# Side-chain replacements in a minibinder against a Micrococcaceae PKD domain-containing protein

A tryptophan on a β-strand was the most distinctive residue of the site on the target, a PKD domain-containing protein from Micrococcaceae. All structures and binding effects were computed, and none was measured.

Target sequence: MNPPLTVPGAAQDIAKVTPERFSELPILASKIISQPENFSLRNGNAHLFADSATQNFNIVIFDQDVRVRAIPIAYAWNYGDGALRTLNFPGTAVPDHSFDEATSTSHVYKETGDYGVGLSTRYRGEYSTEGGPWTPIPGVANVPSAPITMSVWRTKKVLVADDCGTKPSGPGCASIFE

Starting 77-residue binder: MIKEKIKKIVEEYKEIDEELKKSKTLIIIESKDGKEEYIIYFDKKDEPQLSNASLSDEAIINTLKAVLFGGLDDDDN

Structure prediction before any mutation:
Amino acid sequence: MNPPLTVPGAAQDIAKVTPERFSELPILASKIISQPENFSLRNGNAHLFADSATQNFNIVIFDQDVRVRAIPIAYAWNYGDGALRTLNFPGTAVPDHSFDEATSTSHVYKETGDYGVGLSTRYRGEYSTEGGPWTPIPGVANVPSAPITMSVWRTKKVLVADDCGTKPSGPGCASIFE
Amino acid sequence: MIKEKIKKIVEEYKEIDEELKKSKTLIIIESKDGKEEYIIYFDKKDEPQLSNASLSDEAIINTLKAVLFGGLDDDDN
């Protein structure tokens, strides 16, 4: 006997969330965050991380209240310089981060320039019908973030003459006081 | 505010680098398009100088730390 109406009868009595329905939810994109904001040095560690969280939805299916949660499980980065990286964690802010400090989510740009940084966050879903137990939703939703620009600069170190006020034509003086 | 933070960083670094104690150094930050901002952390009064305000305070502080502590200066001068 094929499954009786118990499961289909339960399906008519118990709402379920399909992968298609899950992917249609208005899941908010993660926010791309850089430290410092939108700036890095070539050959330095650009600290990038995602601001993301589990999101909760309330929907109605067959006149039943269904709670849905979208849980972030992967972070696919496009750094805009040809590098791609997928992580299973979002990273976090690093207080007093310095460009010589690599982090678990940092990236190194080898050339100066402006780069479009992209992120796609993968979510798995769970639902609870009428306050019942949480049931996994098959499949995933991939949600792209608004990109940010990373402006990558370089440094130059110049020895300043002893007294630019007295010897303005000395090494390094013209670039300071123009 | 930013100038006081710069002074603190430089004071801490002077205790560990004899070359910096004895020299005046200009740090220039340069974009792809040749726009320049600079930090002078030694003048006659030990006052830092900044060329403009297009970079954030965090960007300037991180650059200073990276150059002084990380050796992240570009040889291309």
């Amino acid at each position: 006997m094929n499954p009786p109406l118990t499961v289909p009868g339960a399906a008519q009595d118990i709402a379920k969330v399909t992968p298609e329905r899950f992917s249609e939810l208005p899941i908010l994109a993660s926010k791309i965050i850089s430290q410092p904001e939108n700036f890095s040095l070539r050959n330095g560690n650009a600290h990038l991380f995602a601001d993301s969280a589990t999101q909760n939805f309330n929907i109605v299916i067959f006149d039943q209240d269904v709670r849905v949660r979208a849980i972030p499980i992967a972070y696919a980065w496009n750094y805009g310089d040809g590098a791609l990286r997928t992580l299973n964690f979002p990273g976090t802010a690093v207080p007093d981060h310095s460009f010589d400090e690599a982090t678990s989510t940092s990236h190194v740009y080898k050339e100066t320039g402006d780069y479009g940084v992209g992120l796609s966050t993968r979510y798995r879903g769970e639902y609870s019908t009428e306050g019942g137990p949480w049931t996994p939703i098959p499949g995933v939703a991939n949600v792209p973030s608004a990109p940010i620009t990373m402006s990558v600069w370089r440094t130059k170190k110049v020895l300043v003459a002893d007294d630019c006020g007295t010897k303005p034509s000395g090494p390094g003086c013209a670039s300071i006081f123009e | 505010m930013i100038k006081e933070k710069i002074k603190k960083i430089v004071e801490e670094y002077k205790e560990i680098d004899e070359e910096l104690k004895k020299s005046k150094t200009l740090i220039i930050i340069e974009s792809k398009d040749g726009k320049e901002e600079y930090i002078i952390y030694f003048d006659k009064k030990d006052e830092p100088q900044l060329s403009n305000a297009s970079l954030s305070d965090e960007a300037i502080i991180n650059t200073l730390k990276a150059v002084l502590f990380g050796g992240l200066d570009d040889d291309d001068n």

The binder's first strand paired with target residues Arg154 to Val160, while its third helix lay against target Pro36, Phe39, Leu41 and Phe99. Target Trp153 met the strand and nearby loops. Each round was built on the incumbent, the best design so far, and compared with it. Replacements were always in the binder and came in groups, so individual effects could only be inferred.

Round 1. Replacing Lys24 with Leu, Tyr38 with Phe and Ser56 with Glu lowered predicted affinity. Leu24 kept the backbone hydrogen bond to target Val160 and added packing against it, Asp162 and Asp163. Those acidic neighbours may have suited lysine better. The other positions were peripheral.

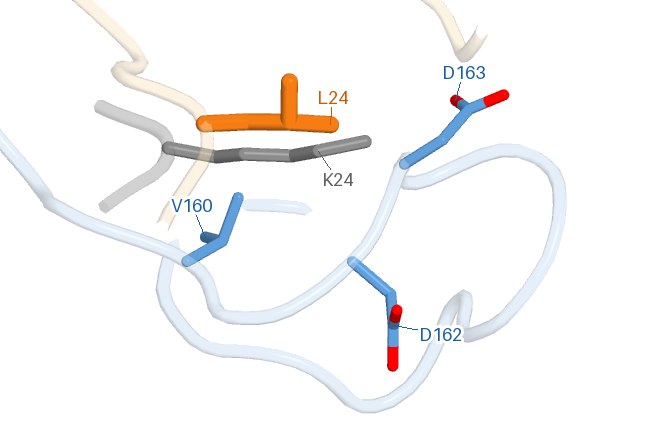
Lys24 to Leu near target Val160, Asp162 and Asp163, with the old side chain gray, the new one orange and target residues blue. In every panel, a dashed line is a polar contact in that particular model; the text counts only contacts that most of the models share.

Round 2. With Lys24 to Tyr and Ala59 to Asp, computed binding fell steeply, and the complex could not be modelled reliably. Ala59, in the third helix, had rested on target Pro36 and Phe39, a nonpolar surface probably ill suited to a carboxylate.

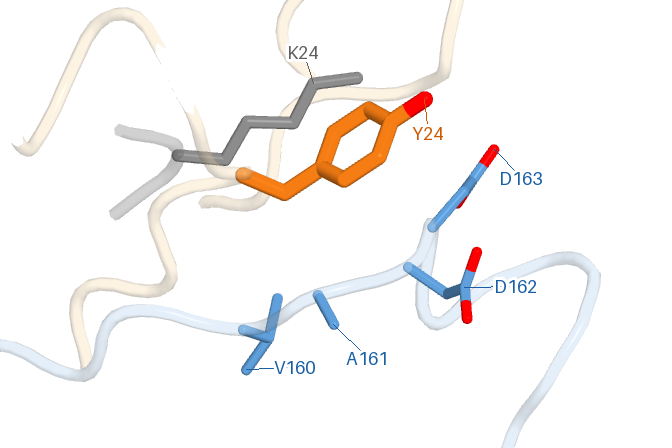
Lys24 to Tyr beside target Val160 through Asp163.

Round 3. Thr25 to Leu and Tyr41 to Lys raised predicted affinity, and this design became the incumbent. Where threonine had only grazed the target, Leu25 packed against its Lys157. On the binder's second strand, previously unengaged position 41 now packed on target Phe177 and hydrogen-bonded to its backbone. Binder Lys24 also gained a salt bridge to target Asp162.

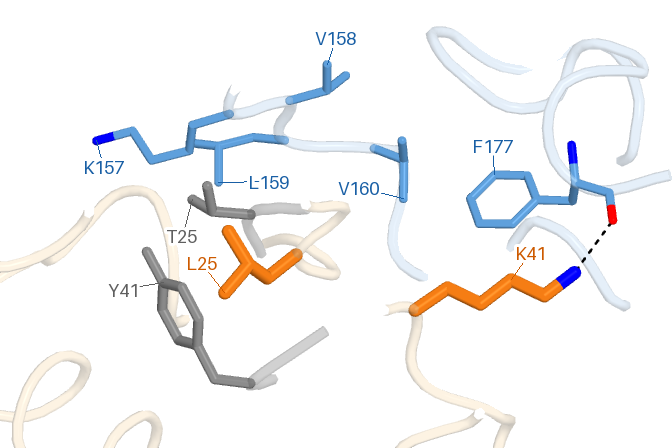
Thr25 to Leu and Tyr41 to Lys, with target Lys157 through Val160 and Phe177.

Round 4. After Ile27 to Asp, Glu30 to Asp and Leu55 to Ile, predicted affinity was much lower, with no dependable binding geometry. Ile27 had contacted target Lys157, Glu30 target Arg154, and Leu55 target Phe39 and Trp153. Aspartate favors strands poorly and may have disturbed the pairing.

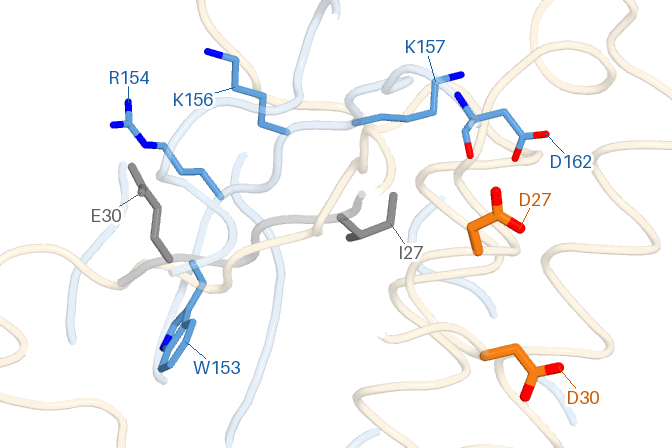
Glu30 to Asp and Ile27 to Asp, superimposed on the earlier pose near target Arg154, Lys156 and Lys157.

Round 5. Ile29 to Tyr, Glu30 to Asp and Ala66 to Leu sent computed binding sharply down. Tyr29 lost isoleucine's packing on target Trp153 and Thr155. The shorter Asp30 still touched target Arg154 but lost its salt bridge and backbone hydrogen bond, suggesting frayed pairing. Leu66 stayed on target Phe99.

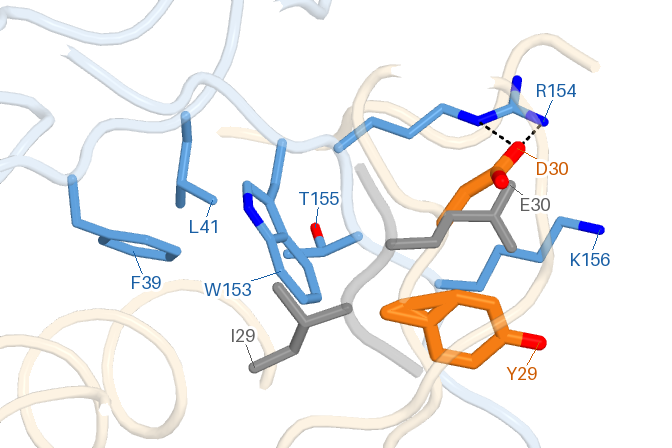
Glu30 to Asp and Ile29 to Tyr beside target Trp153 through Lys156.

Round 6. Glu30 to Ile with Ala59 to His left predicted affinity essentially unchanged, and the incumbent stayed. Ile30 traded target Arg154 for Phe39, Trp153 and Thr155, and the strand's register appeared to shift. His59 kept alanine's contacts and hydrogen-bonded to the target's Glu37 backbone. Gains and losses may have cancelled.

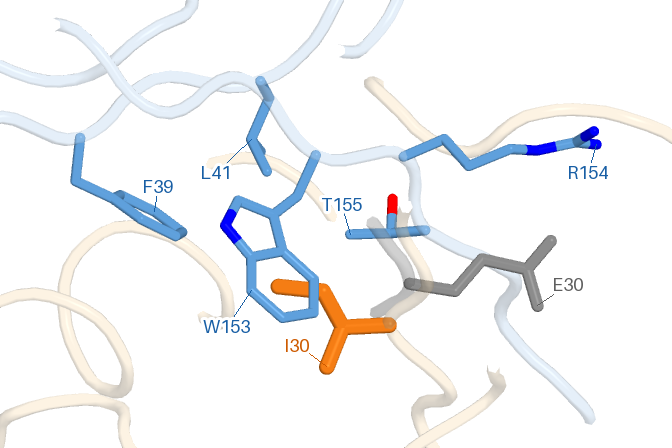
Glu30 to Ile among target Phe39, Trp153, Arg154 and Thr155.

Round 7. For Leu20 to Glu, Lys32 to Tyr and Ala59 to Thr, computed binding dropped heavily. Thr59 kept target Phe39 but lost Pro36, perhaps because β-branched residues suit helices poorly. Glu20 gained a salt bridge to target Lys157, and Tyr32 preserved lysine's contacts with target Thr112 and Gly113, so the size of the drop was unexplained.

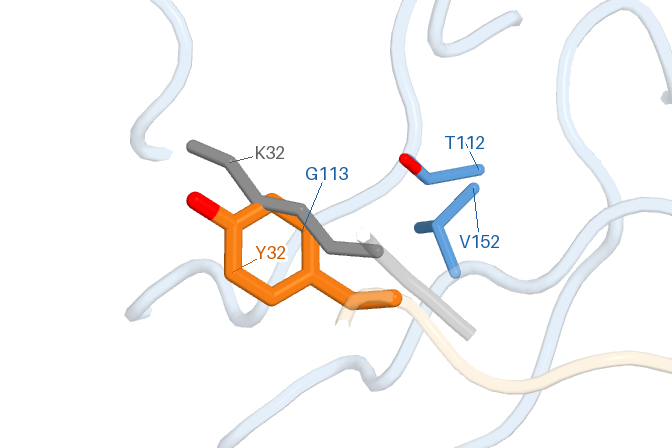
Lys32 to Tyr near target Thr112, Gly113 and Val152.

Round 8. Ile29 to Leu, Lys32 to Glu and Ala66 to Lys gave lower predicted affinity. Leu29 exchanged target Thr155 for Phe39, Glu32 hydrogen-bonded to target Thr112 but lost Gly113, and Lys66 brought charge toward nonpolar target Leu41. The binder's tail also loosened, with Asp74 losing its backbone bond to target Thr155.

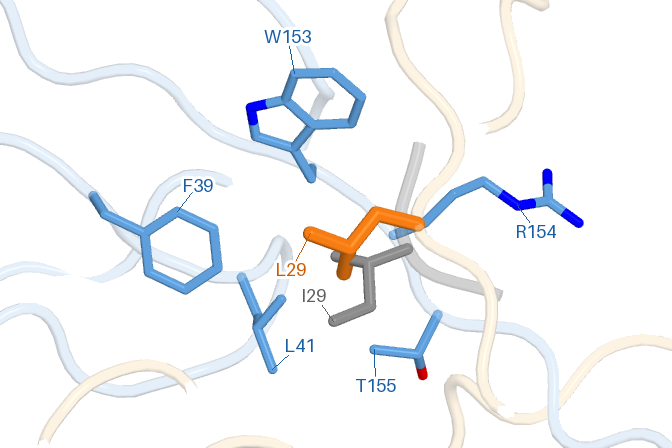
Ile29 to Leu near target Phe39, Trp153 and Thr155.

Round 9. With Glu19 to Asp, Leu26 to Met and Lys32 to Ile, computed binding went down. The shorter Asp19, in the second helix, scarcely reached target Leu159, on which glutamate had packed. Met26 retained its backbone bond to target Val158 but lost side-chain contact with it and Ile176. Ile32 kept lysine's contacts.

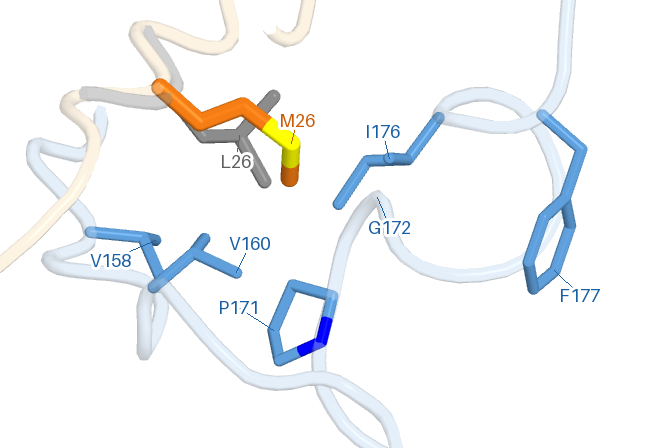
Leu26 to Met near target Val158, Val160 and Ile176.

Round 10. Lys65 to His and Asp76 to Tyr made no appreciable difference to predicted affinity, and neither was kept. His65 only brushed target Ser98. Tyr76 gave up aspartate's salt bridge to target Lys156, suggesting that this pairing near the chain end contributed little.

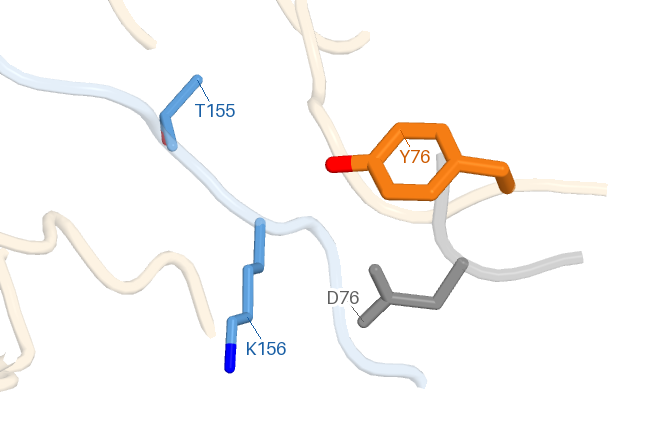
Asp76 to Tyr beside target Thr155 and Lys156.

Round 11. Ile28 to Trp, Glu30 to Asp and Glu36 to Ile made predicted affinity far lower. Bulky Trp28 exchanged target Ile176 for Lys156 and Val158, while Ile36 lost glutamate's contact with target Trp153. Asp30 kept its bonds to target Arg154, so losing them could not explain every decline involving aspartate here. Binder Lys24 lost its salt bridge.

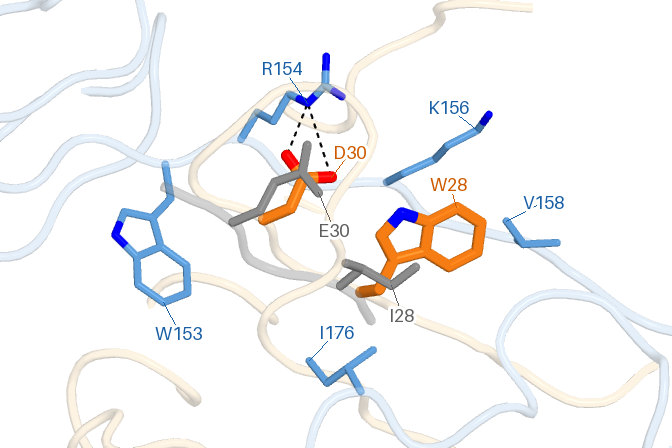
Ile28 to Trp and Glu30 to Asp, with target Arg154, Lys156, Val158 and Ile176.

Round 12. Following Leu26 to Ala and Ile29 to Thr, computed binding declined. Ala26 kept only its backbone bond to target Val158. Thr29 still touched target Trp153 and hydrogen-bonded to the Arg154 backbone, but lost Thr155; it probably offered too little nonpolar surface.

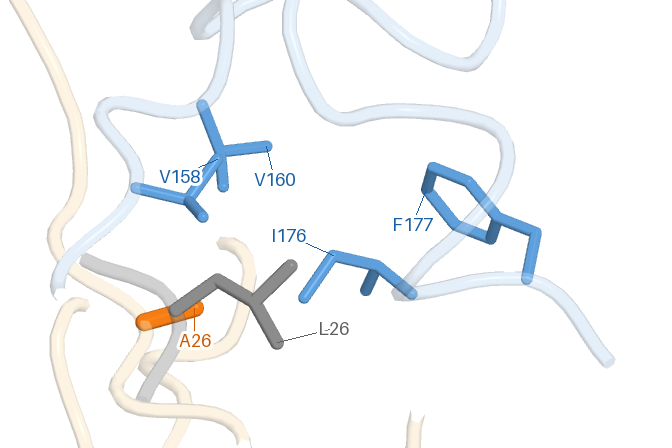
Leu26 to Ala near target Val158 and Ile176.

Round 13. With Leu26 to Lys, Ile29 to Phe and Asn62 to Ala, predicted affinity was higher, giving a new incumbent. Phe29 held target Trp153 and Thr155, plausibly with a broader nonpolar face. Lys26 lost leucine's packing, as methionine and alanine had, so that packing appeared dispensable. Helix-favoring Ala62 shed asparagine's hydrogen bonds to the target's His97 and Phe99 backbone but stayed on Phe99, and binder Ala66 gained a hydrogen bond to target Ser98.

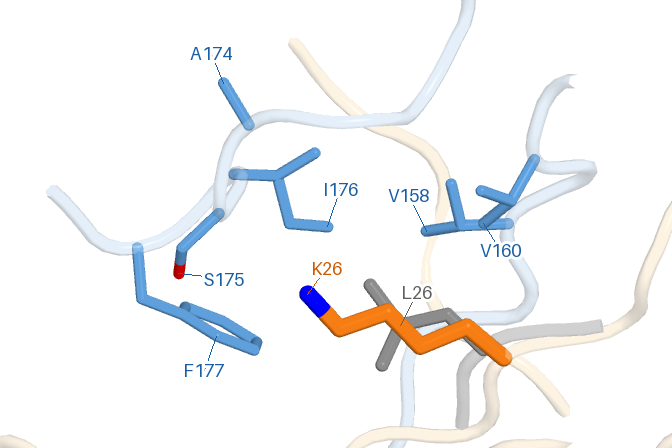
Leu26 to Lys near target Val158, Ile176 and Phe177.

Round 14. Tyr13 to Asp, Leu20 to Ile and Lys65 to Glu brought a large fall in computed binding. Asp13, in the first helix, lost tyrosine's hydrogen bond to target Lys157, and Ile20 lost a faint contact with target Leu159. Glu65 remained marginal but may have been repelled by target Asp96. Binder Lys24 again lost its salt bridge.

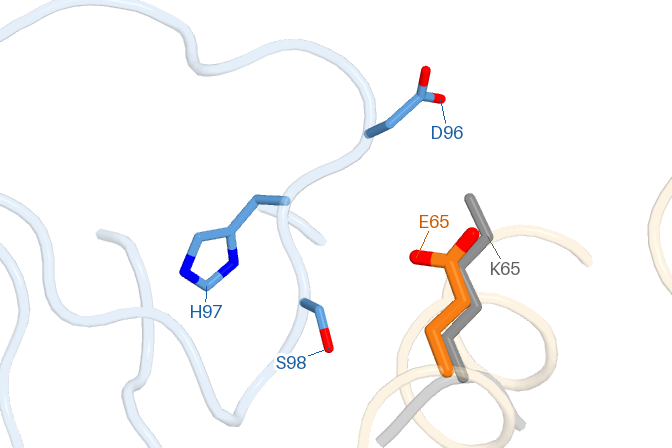
Lys65 to Glu beside target Asp96, His97 and Ser98.

Round 15. Tyr13 to Val, Glu19 to Gly and Ser54 to Gly reduced predicted affinity. The bond to target Lys157, the packing on Leu159 and a light touch on Trp153 disappeared, respectively. Glycine may also have destabilized the binder's second helix.

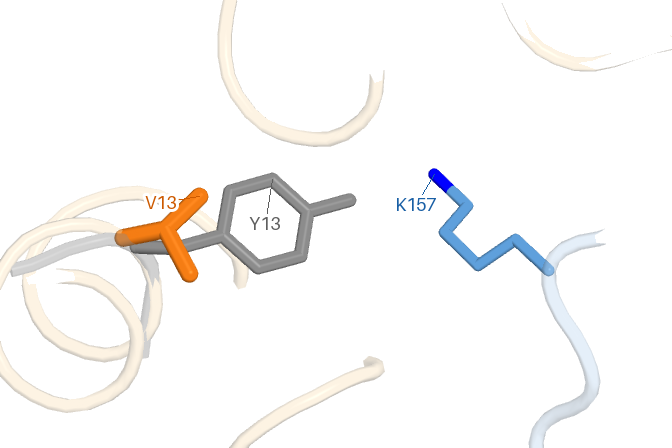
Tyr13 to Val near target Lys157.

Round 16. After binder Glu37 to Tyr and Ala59 to Ile, computed binding went down. Tyr37 stayed at the fringe of target Trp153, and Ile59 retained target Pro36 and Phe39, while binder Glu19 left target Leu159. The contacts explained little, though β-branching may again have strained the helix.

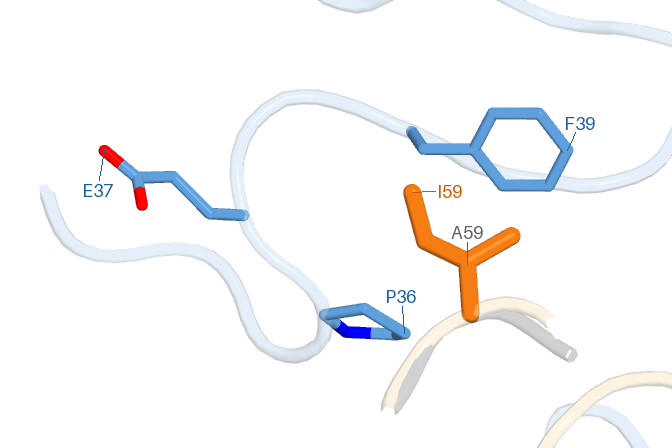
Ala59 to Ile against target Pro36, Glu37 and Phe39.

The best design came from round 13 and carried Leu25, Lys26, Phe29, Lys41 and Ala62. Its interface was confidently modelled, and its predicted affinity was far higher than at the start.

Final sequence: MIKEKIKKIVEEYKEIDEELKKSKLKIIFESKDGKEEYIIKFDKKDEPQLSNASLSDEAIIATLKAVLFGGLDDDDN

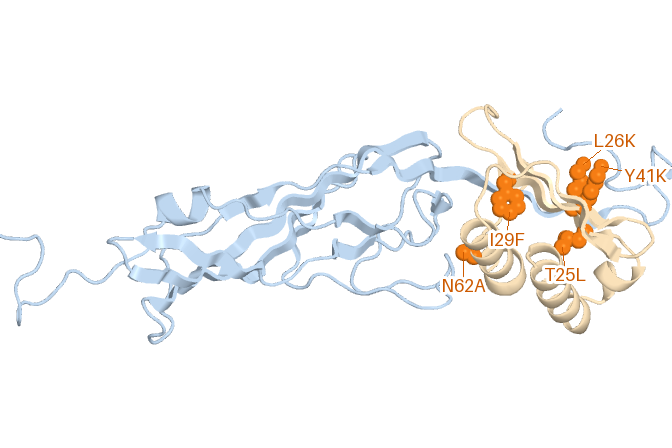
The final complex, with the target pale blue, the binder pale orange and side chains differing from the start as orange spheres.

The predictions favored a binder strand paired through positions 24, 26, 28 and 30 with target Val160, Val158, Lys156 and Arg154, supported by tail residue Asp74 on target Thr155. Preferred designs had Lys24 and Glu30 opposite complementary charges, Leu25 and Tyr13 at target Lys157, Glu19 on target Leu159, and nonpolar Phe29 and Leu55 on target Trp153. Alanines at binder positions 59, 62 and 66 suited target Pro36, Phe39 and Phe99, although histidine appeared tolerated at 59. With the caveat that no replacement was tested alone, the predictions argued against aspartate in the pairing strand, acidic or β-branched residues at 59, short side chains at 13 and 19, and replacing Lys24 or Lys32.